Biochemist: Which surface of the target does this nanobody cover? The target is a gene transfer agent family protein from Alphaproteobacteria.

Target sequence: MSKGNELCNPARGEVAITLQGRRHVLCPSFAALAAAEAEGKPILALVEEAAEGRTRLSDIAHLFHFCLVADGKERRLTPAELGEAILKSGLAEALAAYRRLLEAALCGDRKEADGG

Starting nanobody: QVQLQESGGGLVQPGGSLRLSCAASGFTISKYATGWFRQAPGKEREFVAASNWILGRTNYADSVKGRFTISTDNAKNTVYLQMNSLNSGDTAVYYCAASRSLFAPADDPDGYDYWGQGTQVTVSS

The predicted pose of the binder on its target:
């Protein structure tokens, strides 16, 4: 089901994350991923590193920085600010969200029969 | 309905070969990590083989390396386990499994979201 800015839309690959008590939505749009690649590693390099268990906190913060869905009134958090927020909120949830973003980019819409 | 259905099990002599099939319906199996586990009576499920088809990464349990091969036929939406040089330790019910996660440990059954009903393999002289 599609929902507002504070809710995620799985059909668009959106992923929710809570950082320091605030809910954020991440969207792996082409524009976001292309911008992330221009300023850092190729997305496929991030995928390879994730598959090998070598993901860096800085890579998580970097991808989040570009994939955050803006609410229109707050400035975009920098990768440094995101890195600090991730540490304070817990790396485990952030890593799970990061992996879901990469899966959305790799797999596209994975059509399944409704299983519940 | 999302389903995995194993077939191809049976009775085989030591040193023989079998090919197990796992037909998927309700989803595209090549977009998921897939694996084979086995369970002998009174034991926990044991990892056998898994592959992430998108990432091209394949893992085998040490006890089956060089003897078993996991593969896929995307046109048939089917995953296979070719089992060669079978021995009595390979006797078990074999289960096919699929995971939405491309990055979870291949050998952890808790990381798999969908399971087949199993097919019996018996290695007996």
């Amino acid at each position: 089901m599609s929902k507002g800015n504070e809710l995620c839309n799985p059909a668009r690959g959106e992923v929710a994350i809570t950082l320091q008590g605030r809910r954020h939505v991440l969207c792996p749009s082409f524009a976001a991923l292309a911008a992330a690649e221009a300023e850092g590693k190729p997305i496929l390099a991030l995928v390879e590193e994730a598959a090998e268990g070598r993901t860096r906190l800085s890579d998580i913060a970097h991808l989040f920085h570009f994939c955050l869905v803006a609410d229109g009134k707050e400035r975009r958090l920098t990768p440094a600010e995101l890195g600090e927020a991730i540490l304070k909120s817990g790396l485990a949830e952030a890593l799970a969200a990061y992996r879901r973003l990469l899966e959305a980019a790799l797999c596209g819409d994975r059509k399944e029969a409704d299983g519940g | 309905q999302v389903q995995l259905q194993e077939s191809g099990g049976g009775l085989v002599q030591p040193g023989g070969s079998l090919r197990l099939s796992c037909a998927a319906s309700g989803f595209t199996i090549s977009k998921y990590a897939t694996g084979w586990f086995r369970q002998a009576p009174g034991k926990e499920r044991e990892f056998v083989a898994a592959s992430n088809w998108i990432l091209g990464r394949t893992n085998y349990a040490d006890s089956v390396k060089g003897r078993f091969t996991i593969s896929t036929d995307n046109a048939k939406n089917t995953v296979y386990l070719q089992m060669n040089s079978l021995n009595s330790g390979d006797t078990a019910v074999y289960y096919c499994a699929a995971s939405r996660s491309l990055f979870a440990p291949a050998d952890d059954p808790d990381g798999y979201d969908y399971w087949g009903q199993g097919t019996q393999v018996t290695v007996s002289s």

Structural biologist: It covers a helical patch, including target Val47, Ala51 and Leu106, and the adjoining loop around Arg110 and Glu112. Every structure and binding effect we discuss is computed rather than measured. Numbering runs sequentially along each chain, not by an antibody scheme.

Biochemist: The first round is Phe103Glu, in the binder's CDR3. What does the phenylalanine touch?

Structural biologist: It nestles among target Val47, Ala50, Ala51, Arg99, Leu102 and Glu103. With the mutation, predicted affinity decreases sharply. No reliable binding pose emerges, probably because a carboxylate suits neither the nonpolar surface nor the target's nearby glutamate.

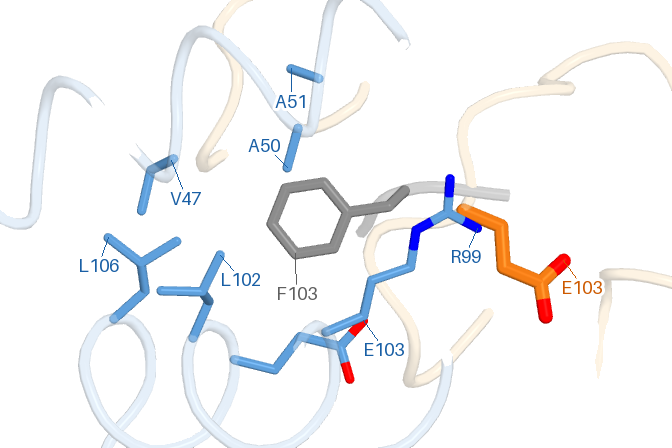
Phe103Glu is laid onto the parent pose near target Val47, Ala51 and Leu102, with the old side chain gray, the new orange and target residues blue. Throughout, dashed lines are the polar contacts of just the one model drawn; the text counts only contacts that most of the models share.

Biochemist: What about Lys31Trp in CDR1?

Structural biologist: The lysine hydrogen-bonds to the backbone of target Cys107 and lies against Arg110, which its own backbone also bonds. Tryptophan is predicted to be very damaging. The binder's placement becomes uncertain; a bulky ring presumably cannot mimic a slender chain tipped with an amine.

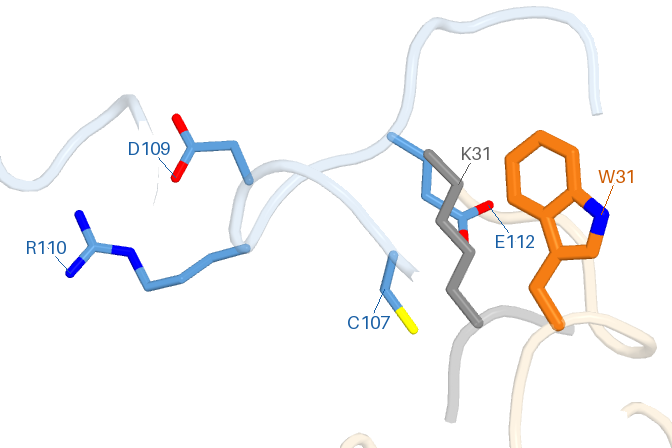
Lys31Trp is shown with target Cys107, Asp109, Arg110 and Glu112.

Biochemist: And Arg100Gln in CDR3?

Structural biologist: The arginine forms a salt bridge with target Glu112, and its backbone hydrogen-bonds to Arg110. The modelled interaction gets weaker. Glutamine keeps the backbone bond but loses the bridge. Hydrogen bonds from binder Tyr32 and Tyr114 to Glu112, and from binder Gly26 to target Ala113, also vanish, suggesting that the bridge positions the target loop.

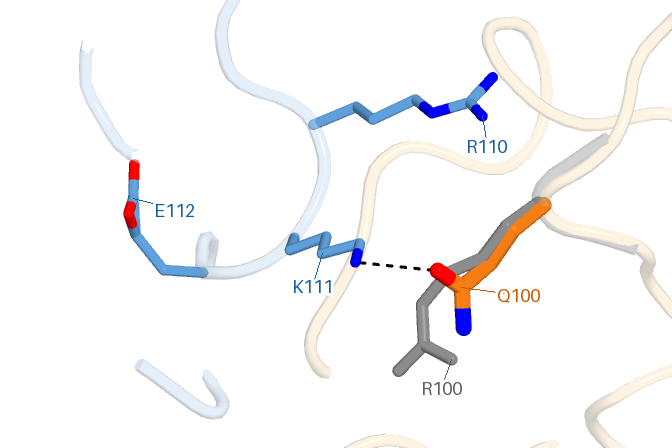
Arg100Gln appears beside target Arg110, Lys111 and Glu112.

Biochemist: How does Leu102Arg, also in CDR3, fare?

Structural biologist: This leucine rests on target Glu103, Leu106 and Cys107, with a backbone hydrogen bond to Glu103. Arginine scores far below the parent sequence. Its contacts cannot be trusted, but a long, charged side chain may fit poorly on this partly nonpolar helix face.

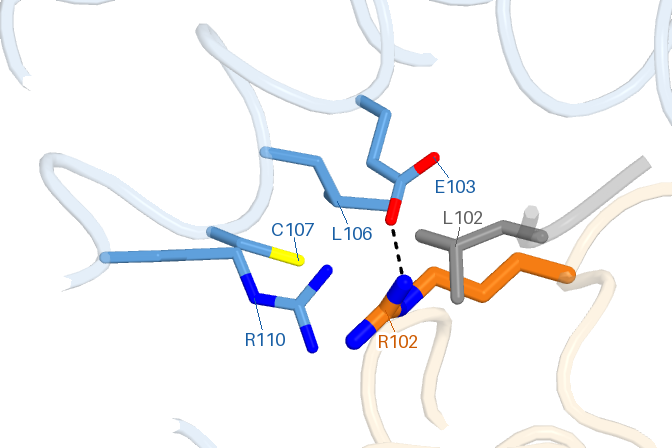
Leu102Arg is shown with target Glu103, Leu106, Cys107 and Arg110.

Biochemist: What happens with Gly26Leu in CDR1 plus Tyr114Lys in CDR3?

Structural biologist: The glycine hydrogen-bonds to target Ala113, backbone to backbone, while the tyrosine touches and hydrogen-bonds to Glu112. Predicted affinity is essentially unchanged, so the parent sequence stays. Leucine keeps the bond and leans on Ala113, lysine makes a salt bridge with Glu112, and binder Phe27 also meets Glu112. However, binder Arg100 now lies near target Arg110, and their repulsion may offset the gains.

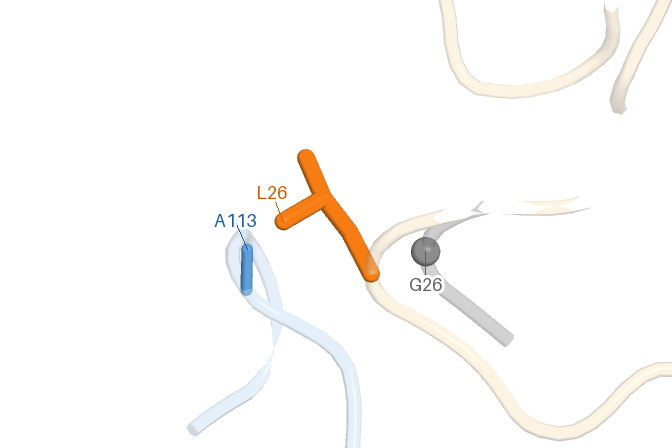
Gly26Leu appears beside target Ala113.

Biochemist: What does Phe27Trp do in CDR1?

Structural biologist: The phenylalanine only grazes target Lys111 and Glu112. Tryptophan is computed to be unfavorable, and no dependable pose results. The larger ring may disturb the shape of CDR1.

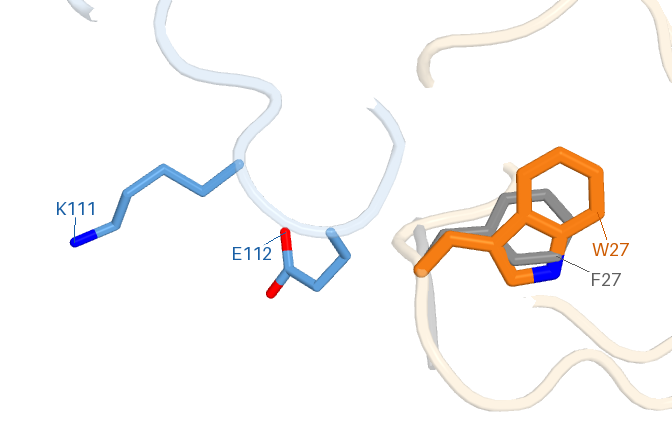
Phe27Trp is shown with target Lys111 and Glu112.

Biochemist: And Phe27Tyr, at that same glancing contact?

Structural biologist: It scores far below the parent sequence, again without a settled pose. Such light contact doesn't explain the drop; perhaps the binder's own packing has no room for even an added hydroxyl.

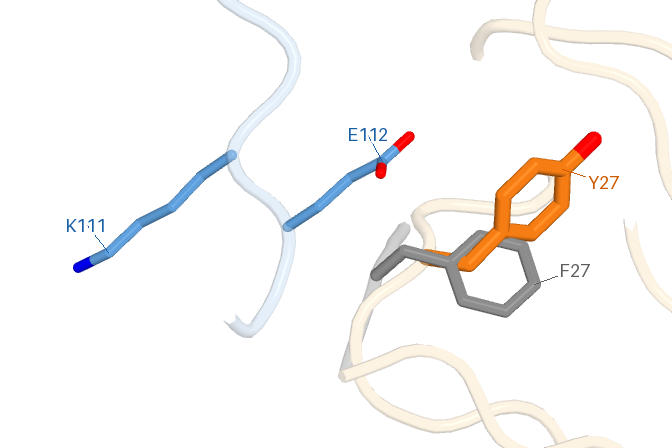
Phe27Tyr is laid onto the parent pose beside target Lys111 and Glu112.

Biochemist: The next round pairs Lys31Arg with Arg57Thr in CDR2. What follows?

Structural biologist: Lys31 holds target Cys107 and Arg110, while Arg57 lies on target Ala51 and forms a salt bridge with Glu52. The modelled interaction gets much weaker, leaving the geometry unclear. Threonine cannot make that bridge, but this round doesn't separate the two mutations.

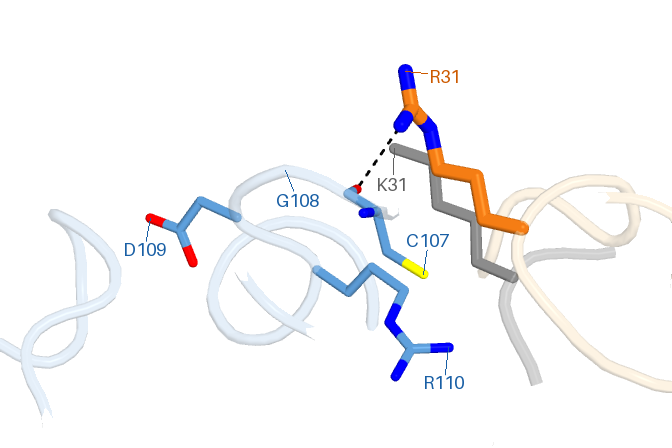
Lys31Arg appears with target Cys107, Gly108, Asp109 and Arg110.

Biochemist: What about Lys31Arg alone, facing the same Cys107 and Arg110?

Structural biologist: Predicted affinity decreases steeply, and no convincing pose appears. Positive charge is evidently not enough. The broad guanidinium group probably cannot fit where lysine's amine meets the target backbone.

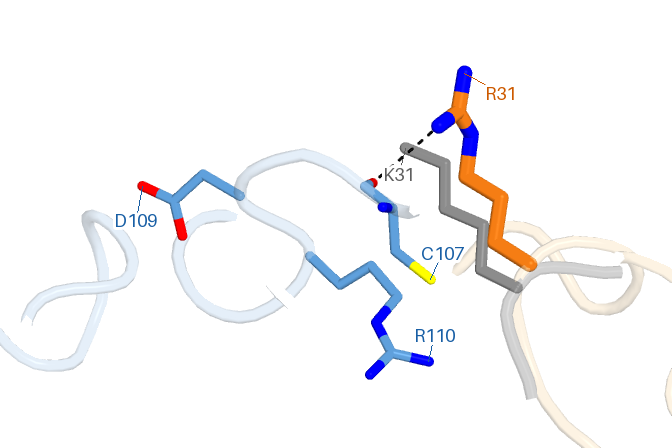
Lys31Arg is shown with target Cys107, Asp109 and Arg110.

Biochemist: How about Trp53Tyr in CDR2?

Structural biologist: The tryptophan has no consistent contact with the target. The mutation is predicted to be advantageous and enters the parent sequence. Tyrosine makes no lasting contact either, and binder Leu102 loses its packing against target Cys107, so the contacts don't explain the gain. A smaller ring might let CDR2 settle differently.

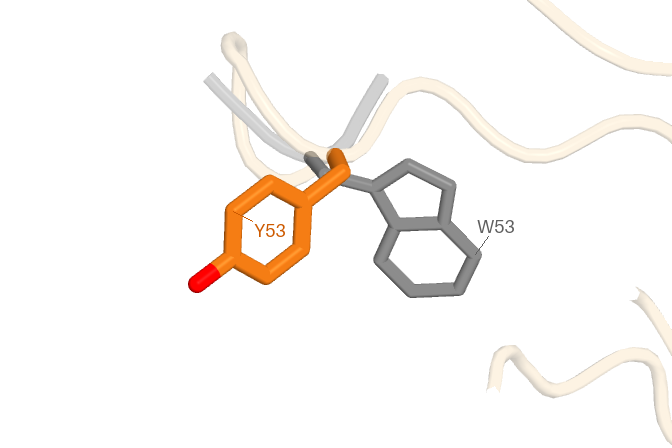
Trp53Tyr is shown with no target residue close enough to draw.

Biochemist: On that new parent sequence, what do Gly26Leu and Arg100Thr do?

Structural biologist: Gly26 bonds to target Ala113, and Arg100 to Arg110 and Glu112. The pair is computed to be unfavorable. Leucine merely brushes target Lys111 and Glu112, threonine keeps only the backbone bond to Arg110, and binder Tyr114 loses its hydrogen bond to Glu112. Given Arg100Gln, the missing salt bridge is a plausible cause, though it isn't isolated here.

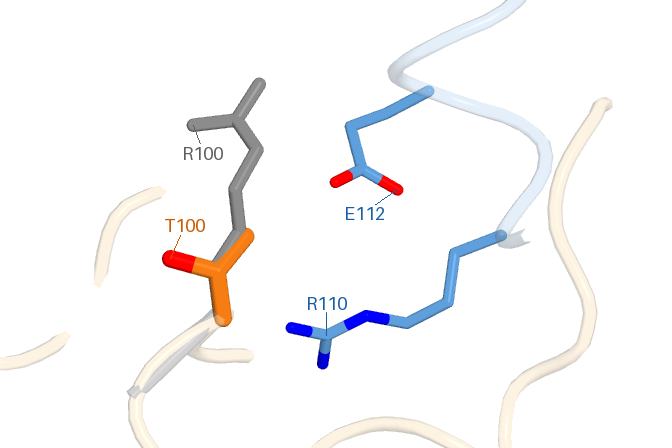
Arg100Thr appears beside target Arg110 and Glu112.

Biochemist: And Ile29Val in CDR1?

Structural biologist: The isoleucine makes no persistent target contact. Valine is predicted to be tolerated, scoring about level, and isn't carried forward. It also stays off the interface, where one methyl group fewer apparently matters little.

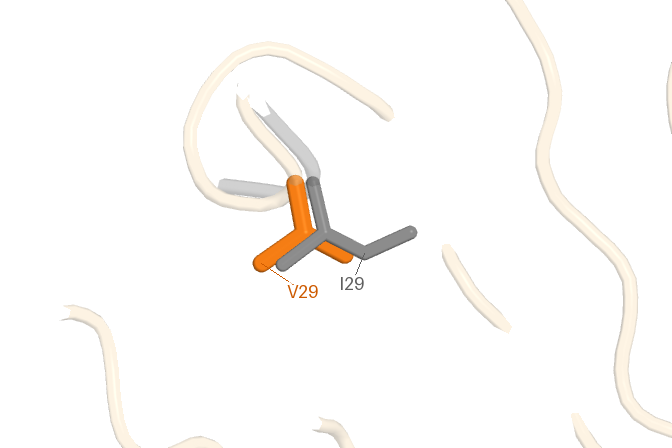
Ile29Val is shown with no target residue within drawing distance.

Biochemist: What comes of Lys31Leu with Tyr32Arg?

Structural biologist: Lys31 engages target Cys107 and Arg110; its neighbor Tyr32 lies against Arg110 and Glu112, hydrogen-bonding to the latter. Together the mutations are predicted to be severely damaging, with no trustworthy pose. Leucine lacks the amine and arginine could repel Arg110, so either or both may be responsible.

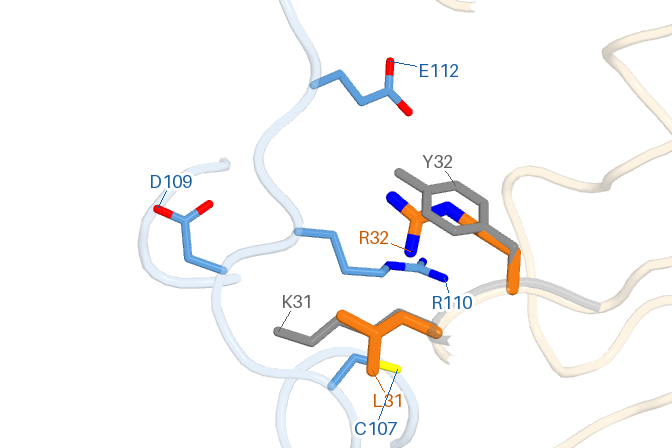
Lys31Leu and Tyr32Arg are laid onto the parent pose near target Cys107, Arg110 and Glu112.

Biochemist: Back in CDR3, what about Phe103Asn?

Structural biologist: The ring sits against the target helices, around Val47 and Leu102. With asparagine, the modelled interaction gets far weaker and the placement is unresolved. A small polar group, even uncharged, probably cannot replace that hydrophobic packing.

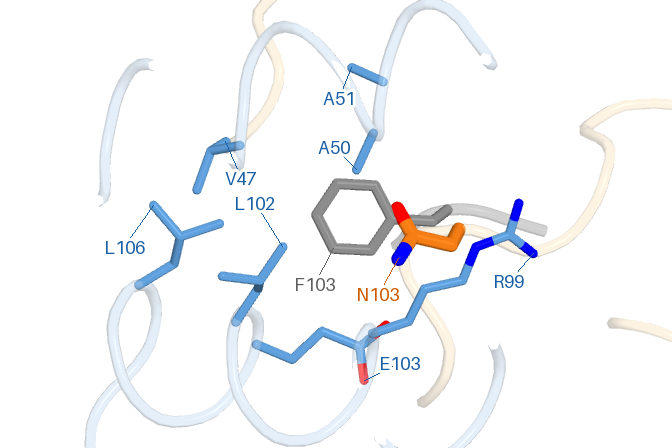
Phe103Asn is laid onto the parent pose near target Val47, Ala51 and Leu102.

Biochemist: And Phe103Tyr, against those same helices?

Structural biologist: It too scores far below the parent sequence, with no reliable pose. The ring survives, so the likely problem is a hydroxyl that crowds the site or lacks a partner. Every replacement tried here adds polarity.

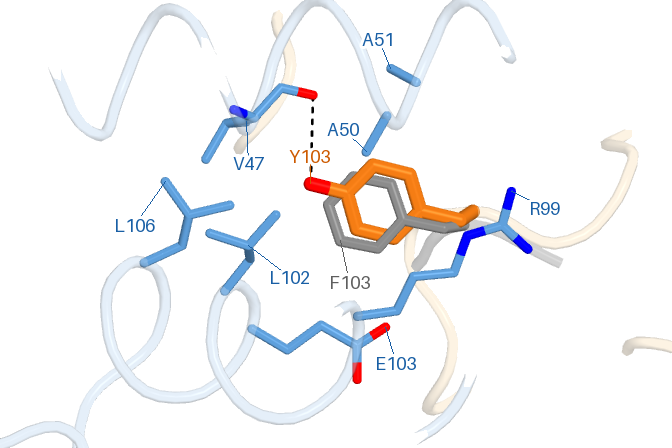
Phe103Tyr appears among target Val47, Ala50, Ala51 and Leu102.

Biochemist: What does Ile54Val do in CDR2?

Structural biologist: In the current parent sequence, the isoleucine touches target Leu106. Predicted affinity increases, and valine is kept. It contacts both Leu106 and Cys107, and binder Lys31 gains packing against Cys107. The shorter side chain may allow a closer approach to the helix end.

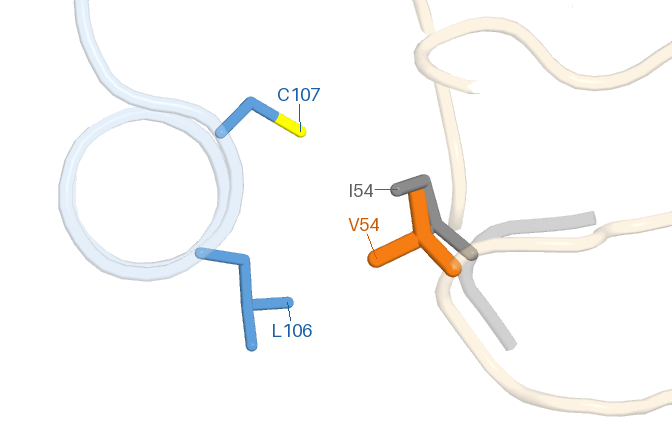
Ile54Val is shown with target Leu106 and Cys107.

Biochemist: Then how do Gly26Phe and Val54Tyr fare together?

Structural biologist: Gly26 has its backbone bond to target Ala113, and Val54 rests on Leu106 and Cys107. The combination is computed to be highly unfavorable. Yet those contacts persist, and phenylalanine adds packing against target Asp114, so they offer no explanation. Extra bulk at either position could cause strain.

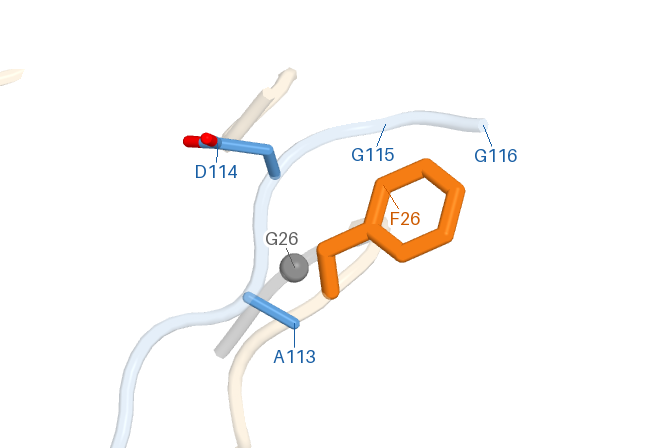
Gly26Phe appears beside target Ala113, Asp114, Gly115 and Gly116.

Biochemist: What about Asn52Val in CDR2 with Gly111Glu in CDR3?

Structural biologist: Neither original residue touches the target consistently. The modelled interaction gets stronger, and both mutations are kept. The new residues make no stable target contacts either, and binder Val54 loses its packing on target Leu106. The benefit may come from loop shape, but it cannot be assigned to either mutation.

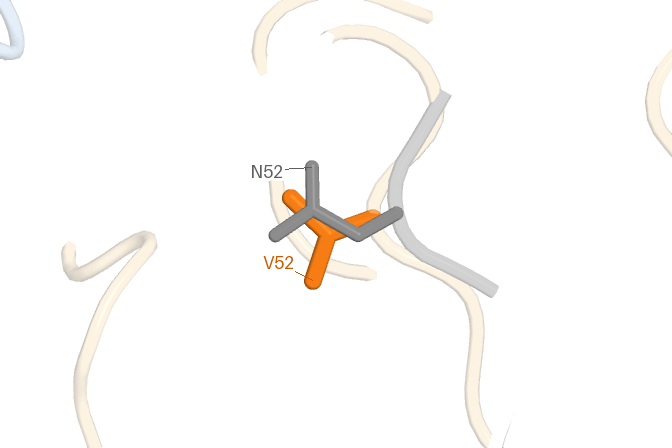
Asn52Val is shown with no target residue near enough to draw.

Biochemist: Which design comes out best overall?

Structural biologist: The one carrying Asn52Val, Trp53Tyr, Ile54Val and Gly111Glu, whose predicted affinity is far above that of the starting nanobody.

Final sequence: QVQLQESGGGLVQPGGSLRLSCAASGFTISKYATGWFRQAPGKEREFVAASVYVLGRTNYADSVKGRFTISTDNAKNTVYLQMNSLNSGDTAVYYCAASRSLFAPADDPDEYDYWGQGTQVTVSS

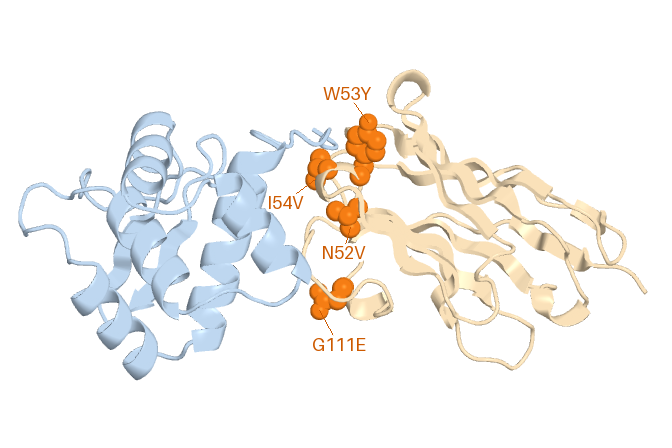
The whole final complex has the target in pale blue, the binder in pale orange and side chains that differ from the start as orange spheres.

Biochemist: So what does this target want from a binder?

Structural biologist: On the target's helices, the predictions favor closely fitted nonpolar binder residues: Phe103 against the Val47 patch, Leu102 against Glu103, and a compact Val54 against Cys107. Where the helix gives way to the loop, they favor binder Lys31, reaching the Cys107 backbone. Around target Glu112 they favor binder Arg100, supported by Tyr32 and Tyr114, although lysine at 114 is tolerated alongside Gly26Leu. Away from direct contact, they favor binder Tyr53, and Val52 together with Glu111.

They argue against polar replacements at binder positions 102 and 103, exchanging Lys31 even for arginine, removing the charge at 100, enlarging Phe27, and putting aromatic rings at 26 and 54 together.